Designing a minibinder for a plant cytochrome b5 domain

A tryptophan sits on one helix of the target, with a methionine and a tyrosine on nearby loops and charged side chains close at hand. This patch belongs to a cytochrome b5 heme-binding domain-containing protein from a flowering plant (Magnoliopsida), and an 80-residue minibinder is modelled against it.

The target sequence: MDFTADQLLQYNGTNPSNPIYVALKGRVFDVTTGKSFYGPGGSYAMFAGKDASRALAKMSKNDEDISSSLHGLTEKEIGVLDDWEKKFEAKYPVVGRVVS

The starting binder: QKISLRELFRKAGSASYFSGEEWENGEFEEPEDFDDDFLEILLINIRRAVRSYRDELPEETVRKLERLIEKQLRIVRARQ

This is the structural model for those sequences.
């Protein structure tokens, strides 16, 4: 399934009838089994329903870094993002892709 | 000798989370607010930096860092 940013926001954990999704490197992951982290009050709740690519590449929880943009990331930051992608692939099913 | 632990940690992107001084003393304290995934990724990236810059570090420092990192990775992975 294809998700716009606005559609992705519907899966931010505020509606308990919805799964929780996080987008990373153009793919949308169902992180519902990680709701202790991504649900309301969790350490990663700010990423729920959003593209966390830039933030995770920078190891940042700042709102300004929560975006799909990889512009200006260093080789090291891209490597960090790749590490996060591997962790997501191992733990969470892919449910779609991010589209403009 | 050739690179300090502070500089190594800056190269690993970990300087805002670890000072490096406690690692020189053989001490490790888990930062507050870290979950196991975040900590695991930080440890992997520090290990990567140690491996990349090993020729610029004293051999005993390399051994201490590798031992500490592998211990903490085992602990973190066991909690998952």
């Amino acid at each position: 399934m294809d998700f716009t940013a606005d559609q992705l926001l519907q899966y931010n954990g505020t509606n308990p009838s919805n799964p929780i999704y996080v987008a990373l490197k153009g793919r949308v992951f169902d992180v519902t089994t990680g709701k202790s982290f991504y649900g309301p009050g969790g350490s990663y709740a700010m990423f729920a329903g959003k593209d966390a690519s830039r933030a995770l590449a920078k190891m940042s929880k700042n709102d300004e870094d929560i975006s799909s943009s990889l512009h200006g990331l260093t080789e090291k930051e891209i490597g960090v993002l790749d590490d996060w992608e591997k962790k997501f692939e191992a733990k969470y099913p892919v449910v779609g892709r991010v589209v403009s | 000798q050739k690179i300090s632990l502070r500089e190594l940690f800056r190269k690993a992107g970990s300087a805002s989370y670890f000072s490096g001084e406690e690692w020189e003393n053989g001490e490790f304290e888990e930062p507050e607010d870290f979950d196991d995934d975040f900590l695991e990724i930080l440890l992997i990236n520090i290990r990567r930096a140690v491996r990349s810059y090993r020729d610029e570090l004293p051999e005993e420092t390399v051994r201490k860092l590798e031992r500490l990192i592998e211990k903490q990775l085992r602990i973190v992975r066991a909690r998952q």

Every structure and outcome here comes from computation, with nothing measured at the bench.

The binder starts with its third helix against the site. Its Phe38 and Ile41 meet the target's Met59 and Trp84, while its Asp37, Glu40 and Arg48 pair with opposite charges. Each mutant is built on, and compared with, the best design so far, called the template.

1. Should K11L with F38M be avoided? The binder's Lys11, in helix 1, grazes target Lys76, while Phe38 rests against target Tyr44, Met59 and Trp84 and hydrogen-bonds to that tyrosine through its backbone. Not necessarily: the pair is predicted to be neutral, and the template stays. Met38 keeps those neighbours and adds target Lys61, but the hydrogen bond goes, as does binder Leu42's contact with target Met59. Gains and losses may cancel.

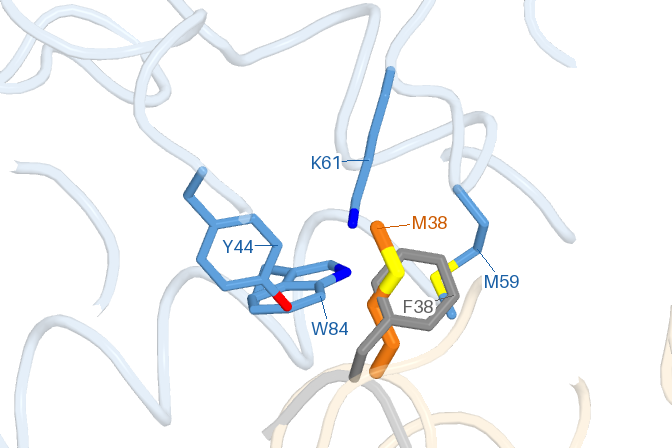
F38M, with the old side chain in gray, the new one in orange, and target Tyr44, Met59, Lys61 and Trp84 in blue. Here and below, any dashes link polar atoms that lie close in one sampled model; the description keeps to bonds found in a majority of the models.

2. Is there any binding penalty from G13I and F38L? The binder's Gly13 is a loop residue just brushing target Lys76, and Phe38 lies among target Tyr44, Met59 and Trp84. Yes, a penalty is predicted. The mutant cannot be placed reliably, so there are no contacts to read. Leucine may fill the space poorly, or the loop may need glycine's flexibility.

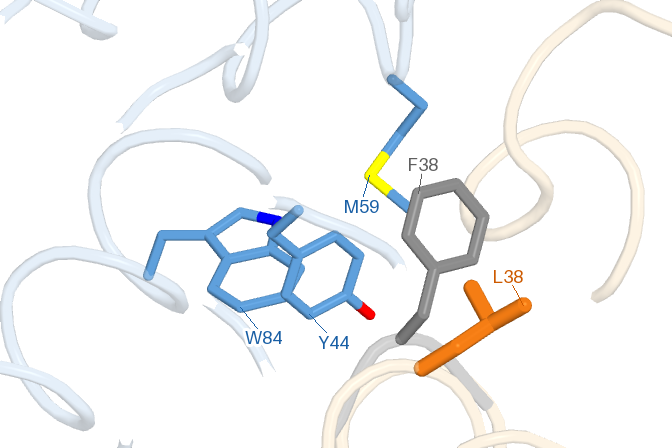
F38L beside target Tyr44, Met59 and Trp84.

3. Are F38W and N45M a help, a hindrance, or neither? Both are in helix 3, where Phe38 meets target Tyr44, Met59 and Trp84, and Asn45 hardly reaches target Val80 and Asp83. A large help, by prediction, and this mutant becomes the template. Trp38 gives up the backbone hydrogen bond but keeps the packing and adds target Lys61, while Met45 settles against target Met59 and Val80. Both probably bury more nonpolar surface, though their shares of the gain cannot be separated.

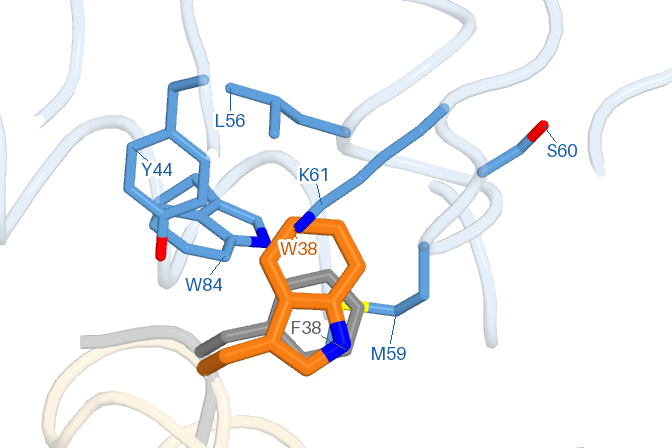
F38W among target Tyr44, Leu56, Met59, Ser60, Lys61 and Trp84.

4. How do S16E and S52L change binding? Neither the binder's Ser16, in a loop, nor its Ser52, in helix 3, has a lasting contact with the target. They leave predicted binding about as it is, and neither is kept. The new side chains make no steady contact either, which probably explains the indifference.

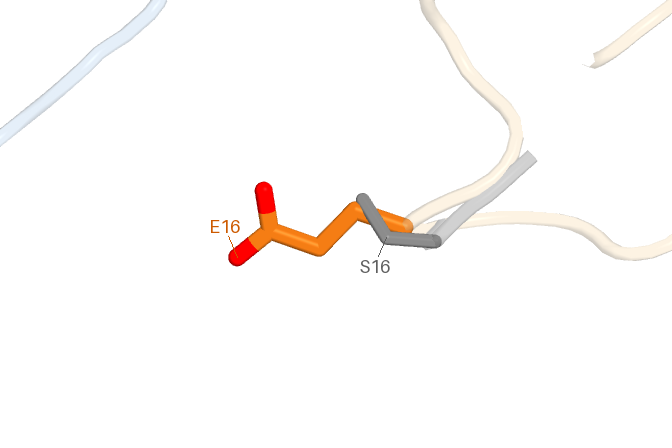
S16E, with no target residue near enough to draw.

5. What would you expect from I44L with M45S? In helix 3, the binder's Ile44 skims target Asp83, and Met45 lies against target Met59 and Val80. Expect weaker binding. Leu44 still only skims the aspartate, and Ser45 scarcely reaches target Lys76 and Val80. Lost methionine packing is a plausible cause, at least in this template, but the swap is not tested alone.

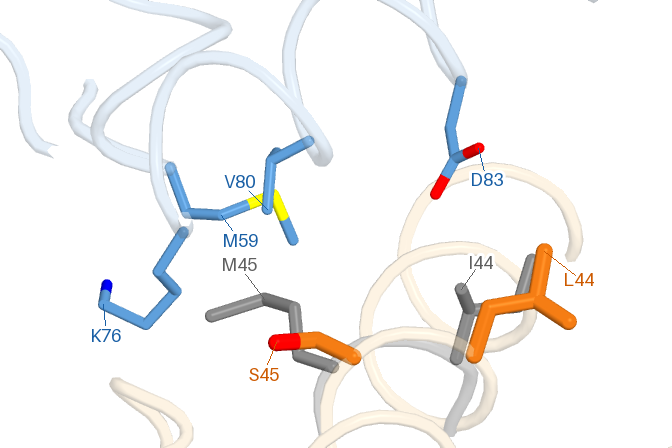
M45S and I44L with target Met59, Lys76, Val80 and Asp83.

6. Are R10E and I44L expected to increase affinity? The binder's Arg10, in helix 1, has no regular partner on the target, and Ile44 lightly touches target Asp83. No, little change is expected, and the template stands. Glu10 stays out of the interface, while Leu44 now sits snugly against the aspartate, apparently without much net benefit.

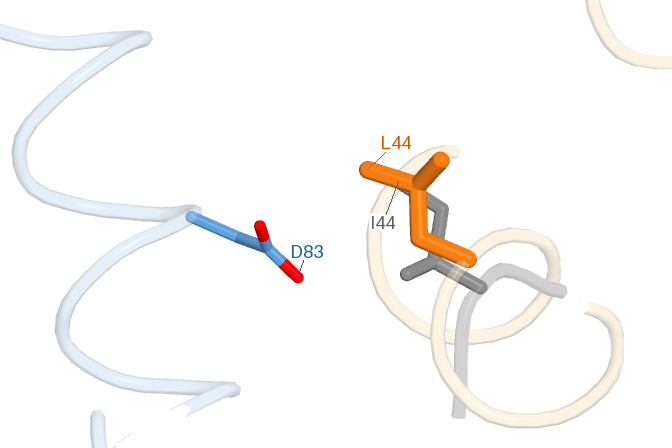
I44L next to target Asp83.

7. Should I41R with K64R be avoided? The binder's Ile41, in helix 3, nestles among target Met59, Asp83, Trp84 and Lys87, whereas Lys64, in helix 4, has no stable contact. Yes, predicted binding drops sharply, and no trustworthy arrangement of the complex emerges. I41R is the likelier culprit, since it puts a long, charged side chain where a compact hydrophobic one fits.

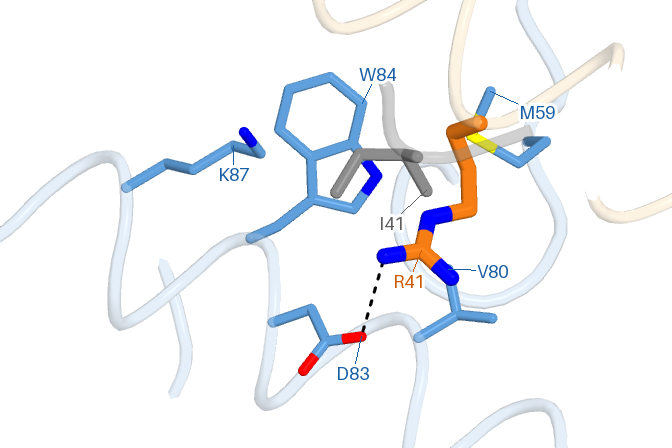
I41R among target Met59, Val80, Asp83, Trp84 and Lys87.

8. Is there any binding penalty from F34V and I44L? The binder's Phe34, in the loop before helix 3, makes no sustained contact, and Ile44 grazes target Asp83. None: the prediction is a large bonus, and this becomes the template. Val34 also stays off the target, Leu44 presses on Asp83, and binder Arg48 gains contact with target Gly79, although binder Tyr17 loses its hydrogen bond to the backbone of target Met59. Since I44L is neutral alongside R10E, F34V may contribute, perhaps by changing how the loop sits. The contacts do not explain the size of the gain.

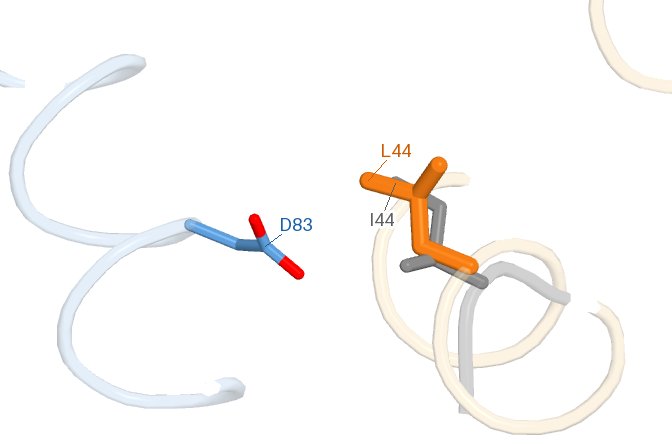
I44L alongside the target's Asp83.

9. What is the verdict on D35L with D37E: help, hindrance, or neither? The binder's loop residue Asp35 touches target Phe37 and hydrogen-bonds to target Tyr44. Its Asp37, in helix 3, leans on target Trp84 and forms salt bridges with Lys87 and Lys91. A major hindrance, as modelled. Leu35 now bonds to the tyrosine through its backbone. Glu37 finds hydrogen bonds to target Tyr38 and Tyr92 but loses the Lys87 bridge, and binder Trp38 trades target Lys61 for Leu56. The short aspartates may simply have the better geometry.

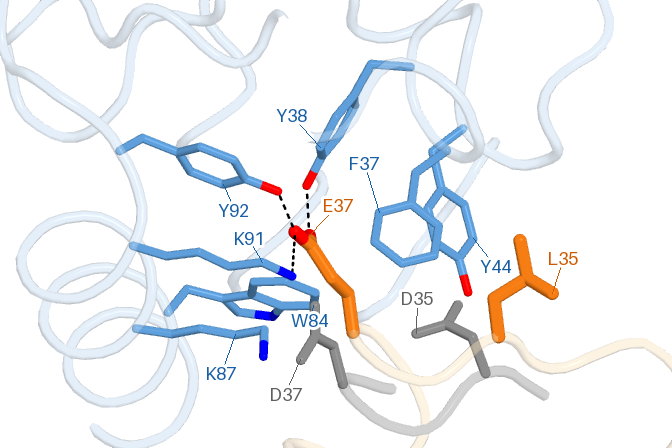
D37E and D35L with target Phe37, Tyr38, Tyr44, Trp84, Lys87, Lys91 and Tyr92.

10. What do L44M and Q80S do to binding? The binder's Leu44 rests on target Asp83, and Gln80, at the end of the chain, has no steady partner. Computed binding stays much the same, and so does the template. Met44 keeps the contact and Ser80 adds none, suggesting that either nonpolar side chain can serve at binder position 44.

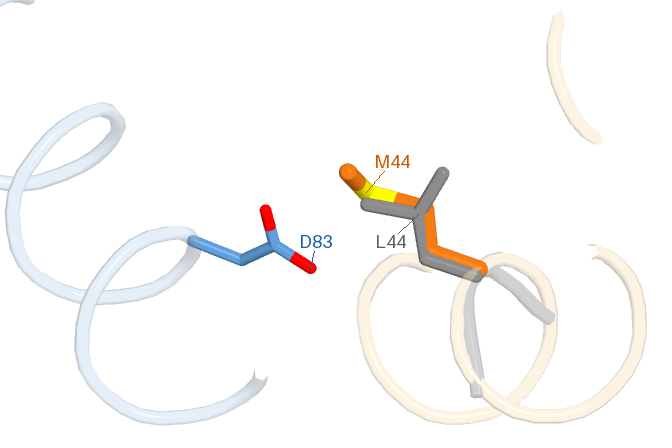
L44M beside target Asp83.

11. What should we expect from D35W and I41V? The binder's Asp35 touches target Phe37 and bonds to Tyr44, while its Ile41 contacts target Met59, Asp83, Trp84 and Lys87. Expect much weaker binding. Trp35 spreads over target Phe37, Ser43 and Tyr44, hydrogen-bonding to the serine in place of the tyrosine. Val41 reaches only target Met59 and Trp84, and binder Arg48 leaves target Gly79. The altered hydrogen bond, the looser fit of valine, or both could be responsible.

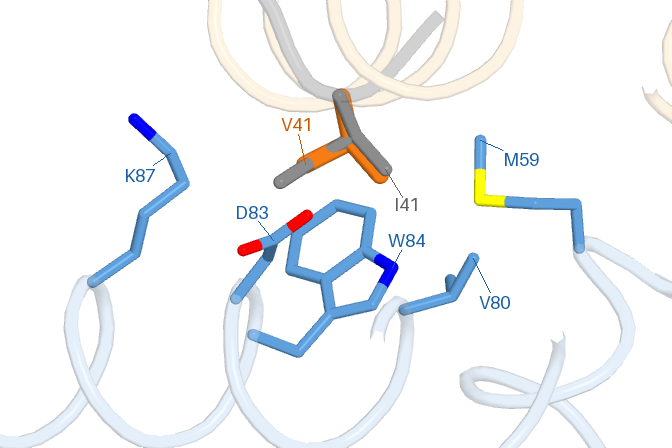
I41V among target Met59, Val80, Asp83, Trp84 and Lys87.

12. Are K11T and D35N expected to raise affinity? The binder's Lys11 only brushes target Lys76, and Asp35 meets target Phe37 and hydrogen-bonds to Tyr44. No, a large decrease is expected. Thr11 remains peripheral, and Asn35 keeps both partners and the hydrogen bond, though binder Arg48 slips off target Gly79. The contacts explain little here. Aspartate's negative charge may matter, perhaps because it accepts a tyrosine's hydrogen bond more strongly than an amide does.

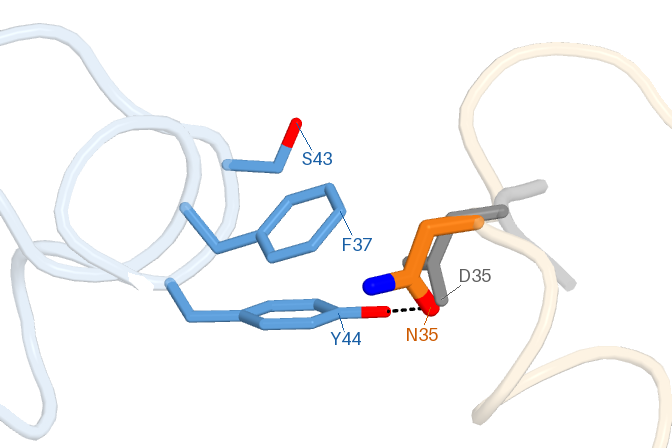
D35N near target Phe37, Ser43 and Tyr44.

13. Should D37L with R48L be avoided? Along helix 3, the binder's Asp37 pairs with target Lys87 and Lys91, and its Arg48 pairs with target Asp83 while touching Gly79. Yes, modelled binding falls steeply, leaving the binder's position uncertain. Leucine cannot form salt bridges, so lost charge pairing is the likely reason, though either swap could dominate.

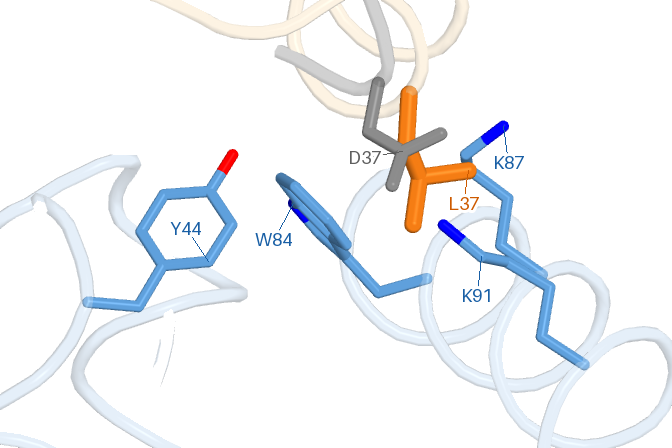
D37L, laid onto the earlier design's pose, with target Tyr44, Trp84, Lys87 and Lys91.

14. Do A12S and M45S carry a binding penalty? The binder's Ala12, in helix 1, just reaches target Lys76, and Met45 covers target Met59 and Val80. None is predicted, and no bonus either, so the template stays. Both serines graze target Lys76, Ser45 also skims Val80, and binder Glu40 gains packing against target Lys87. Unlike in mutant 5, losing the methionine is tolerated, so its value seems to depend on the rest of the binder.

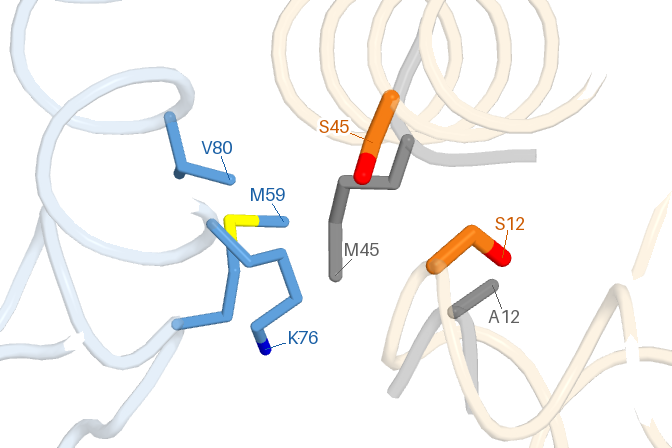
M45S and A12S with target Met59, Lys76 and Val80.

15. Would I41W and R48W help, hinder, or do neither? The binder's Ile41 fits among target Met59, Asp83, Trp84 and Lys87, and Arg48 touches target Gly79 and bridges to Asp83. They are predicted to hinder badly, and the model settles on no convincing complex. One bulky ring may crowd the space that isoleucine fills, while the other removes a salt bridge.

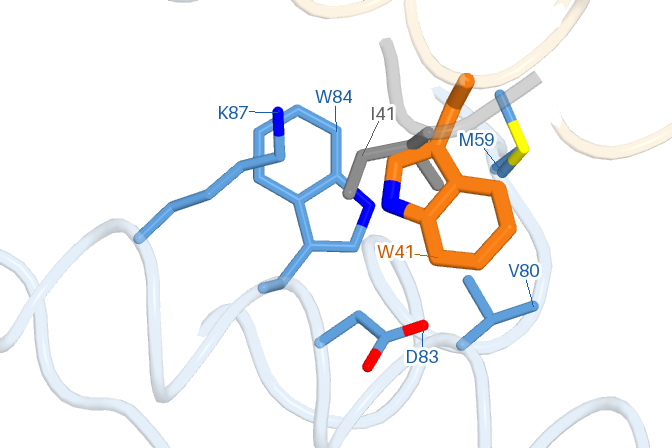
I41W with target Met59, Val80, Asp83, Trp84 and Lys87.

16. How does binding change with L44R and M45N? The binder's Leu44 lies against target Asp83, and Met45 against target Met59 and Val80. Predicted binding erodes severely. Arg44 gains a salt bridge to the aspartate, but Asn45 hardly touches the methionine's former partners, and binder Arg48 loses target Gly79. The backbones of binder Asp33 and Asp35 gain hydrogen bonds to target Lys61 and Tyr44, and binder Trp38 reaches target Phe47. Since mutant 14 copes without Met45, the trouble may lie in making both neighbouring positions polar.

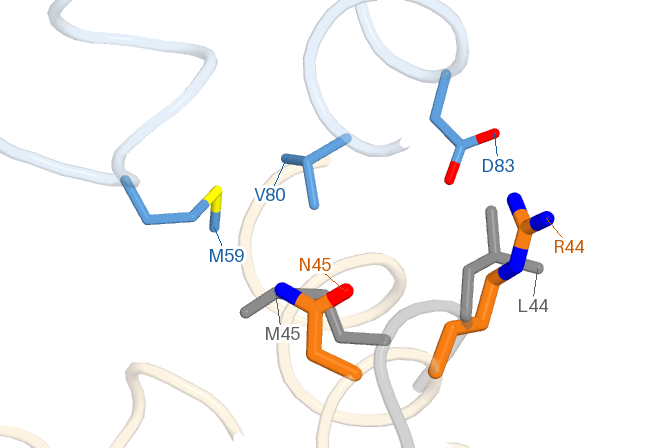
M45N and L44R with target Met59, Val80 and Asp83.

17. What would you expect of Y17L with I41W? The binder's loop residue Tyr17 now only grazes target Met59, while Ile41 sits against that methionine and target Asp83, Trp84 and Lys87. Expect far weaker binding. No dependable placement is found. Binder Arg48 is intact this time, which strengthens the suspicion that tryptophan is too large for position 41, although Y17L may add to the cost.

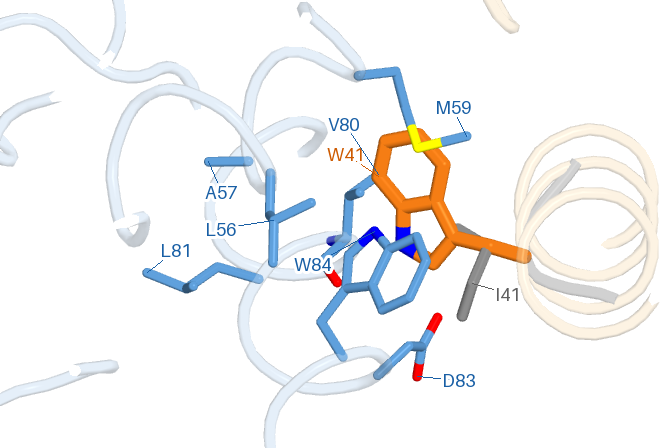
I41W, laid onto the earlier design's pose, with target residues including Leu56, Met59, Val80 and Trp84.

18. Are I41Y and M45W expected to increase affinity? A helical turn apart, the binder's Ile41 and Met45 share target Met59, with the first also on Trp84 and its neighbours and the second on Val80. No, a large decrease is expected. The binder docks differently: Tyr41 meets target Phe37, Tyr44 and Trp84 and hydrogen-bonds to Tyr38, while Trp45 lies on target Trp84, Lys87, Lys91 and Tyr92. The larger rings probably cannot fit the original arrangement.

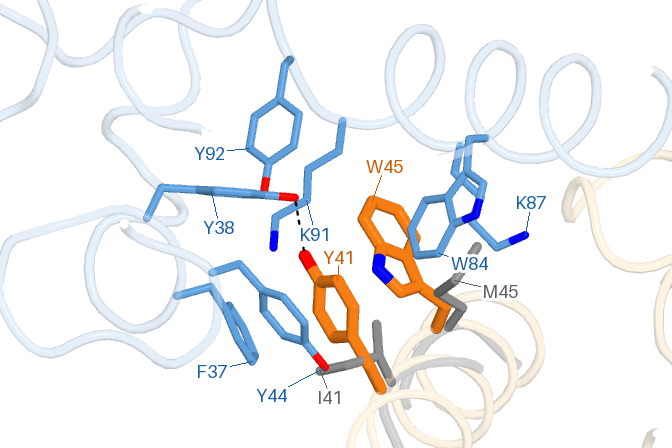
I41Y and M45W, with the old binder laid onto the new pose, near target Phe37, Tyr38, Tyr44, Trp84, Lys87, Lys91 and Tyr92.

The best design overall is mutant 8, which carries F34V, F38W, I44L and N45M. Its interface is modelled with confidence, and it is predicted to bind far better than the starting binder.

Its sequence: QKISLRELFRKAGSASYFSGEEWENGEFEEPEDVDDDWLEILLLMIRRAVRSYRDELPEETVRKLERLIEKQLRIVRARQ

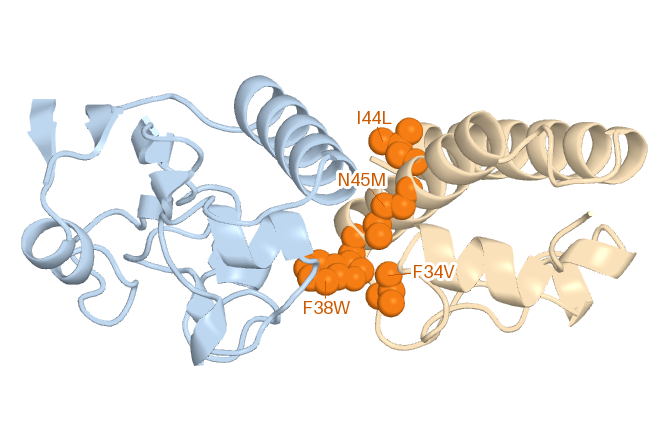
The whole final complex, with the target in pale blue, the binder in pale orange, and side chains that differ from the start as orange spheres.

The predictions favor a binder helix that lays nonpolar side chains over the target's Met59 and Trp84. The best design has tryptophan at position 38, where phenylalanine and methionine also appear workable, and isoleucine at 41, supported by Leu42. Leucine or methionine suits position 44. Methionine at 45 extends the packing to target Val80, though it is not always needed, and valine at 34 accompanies a large gain without steadily touching the target.

Around that core, the predictions favor matched polar groups: binder Asp35 for target Tyr44, binder Asp37 for target Lys87 and Lys91, binder Glu40 for target Lys87, and binder Arg48 for target Asp83.

Because the swaps come in pairs, blame for any single one is an inference. Still, every mutant that replaces the binder's Ile41, Asp35, Asp37 or Arg48 is predicted to bind far worse, as is the one that makes both 44 and 45 polar. The predictions favor avoiding those changes, even when they bring a new hydrogen bond or salt bridge.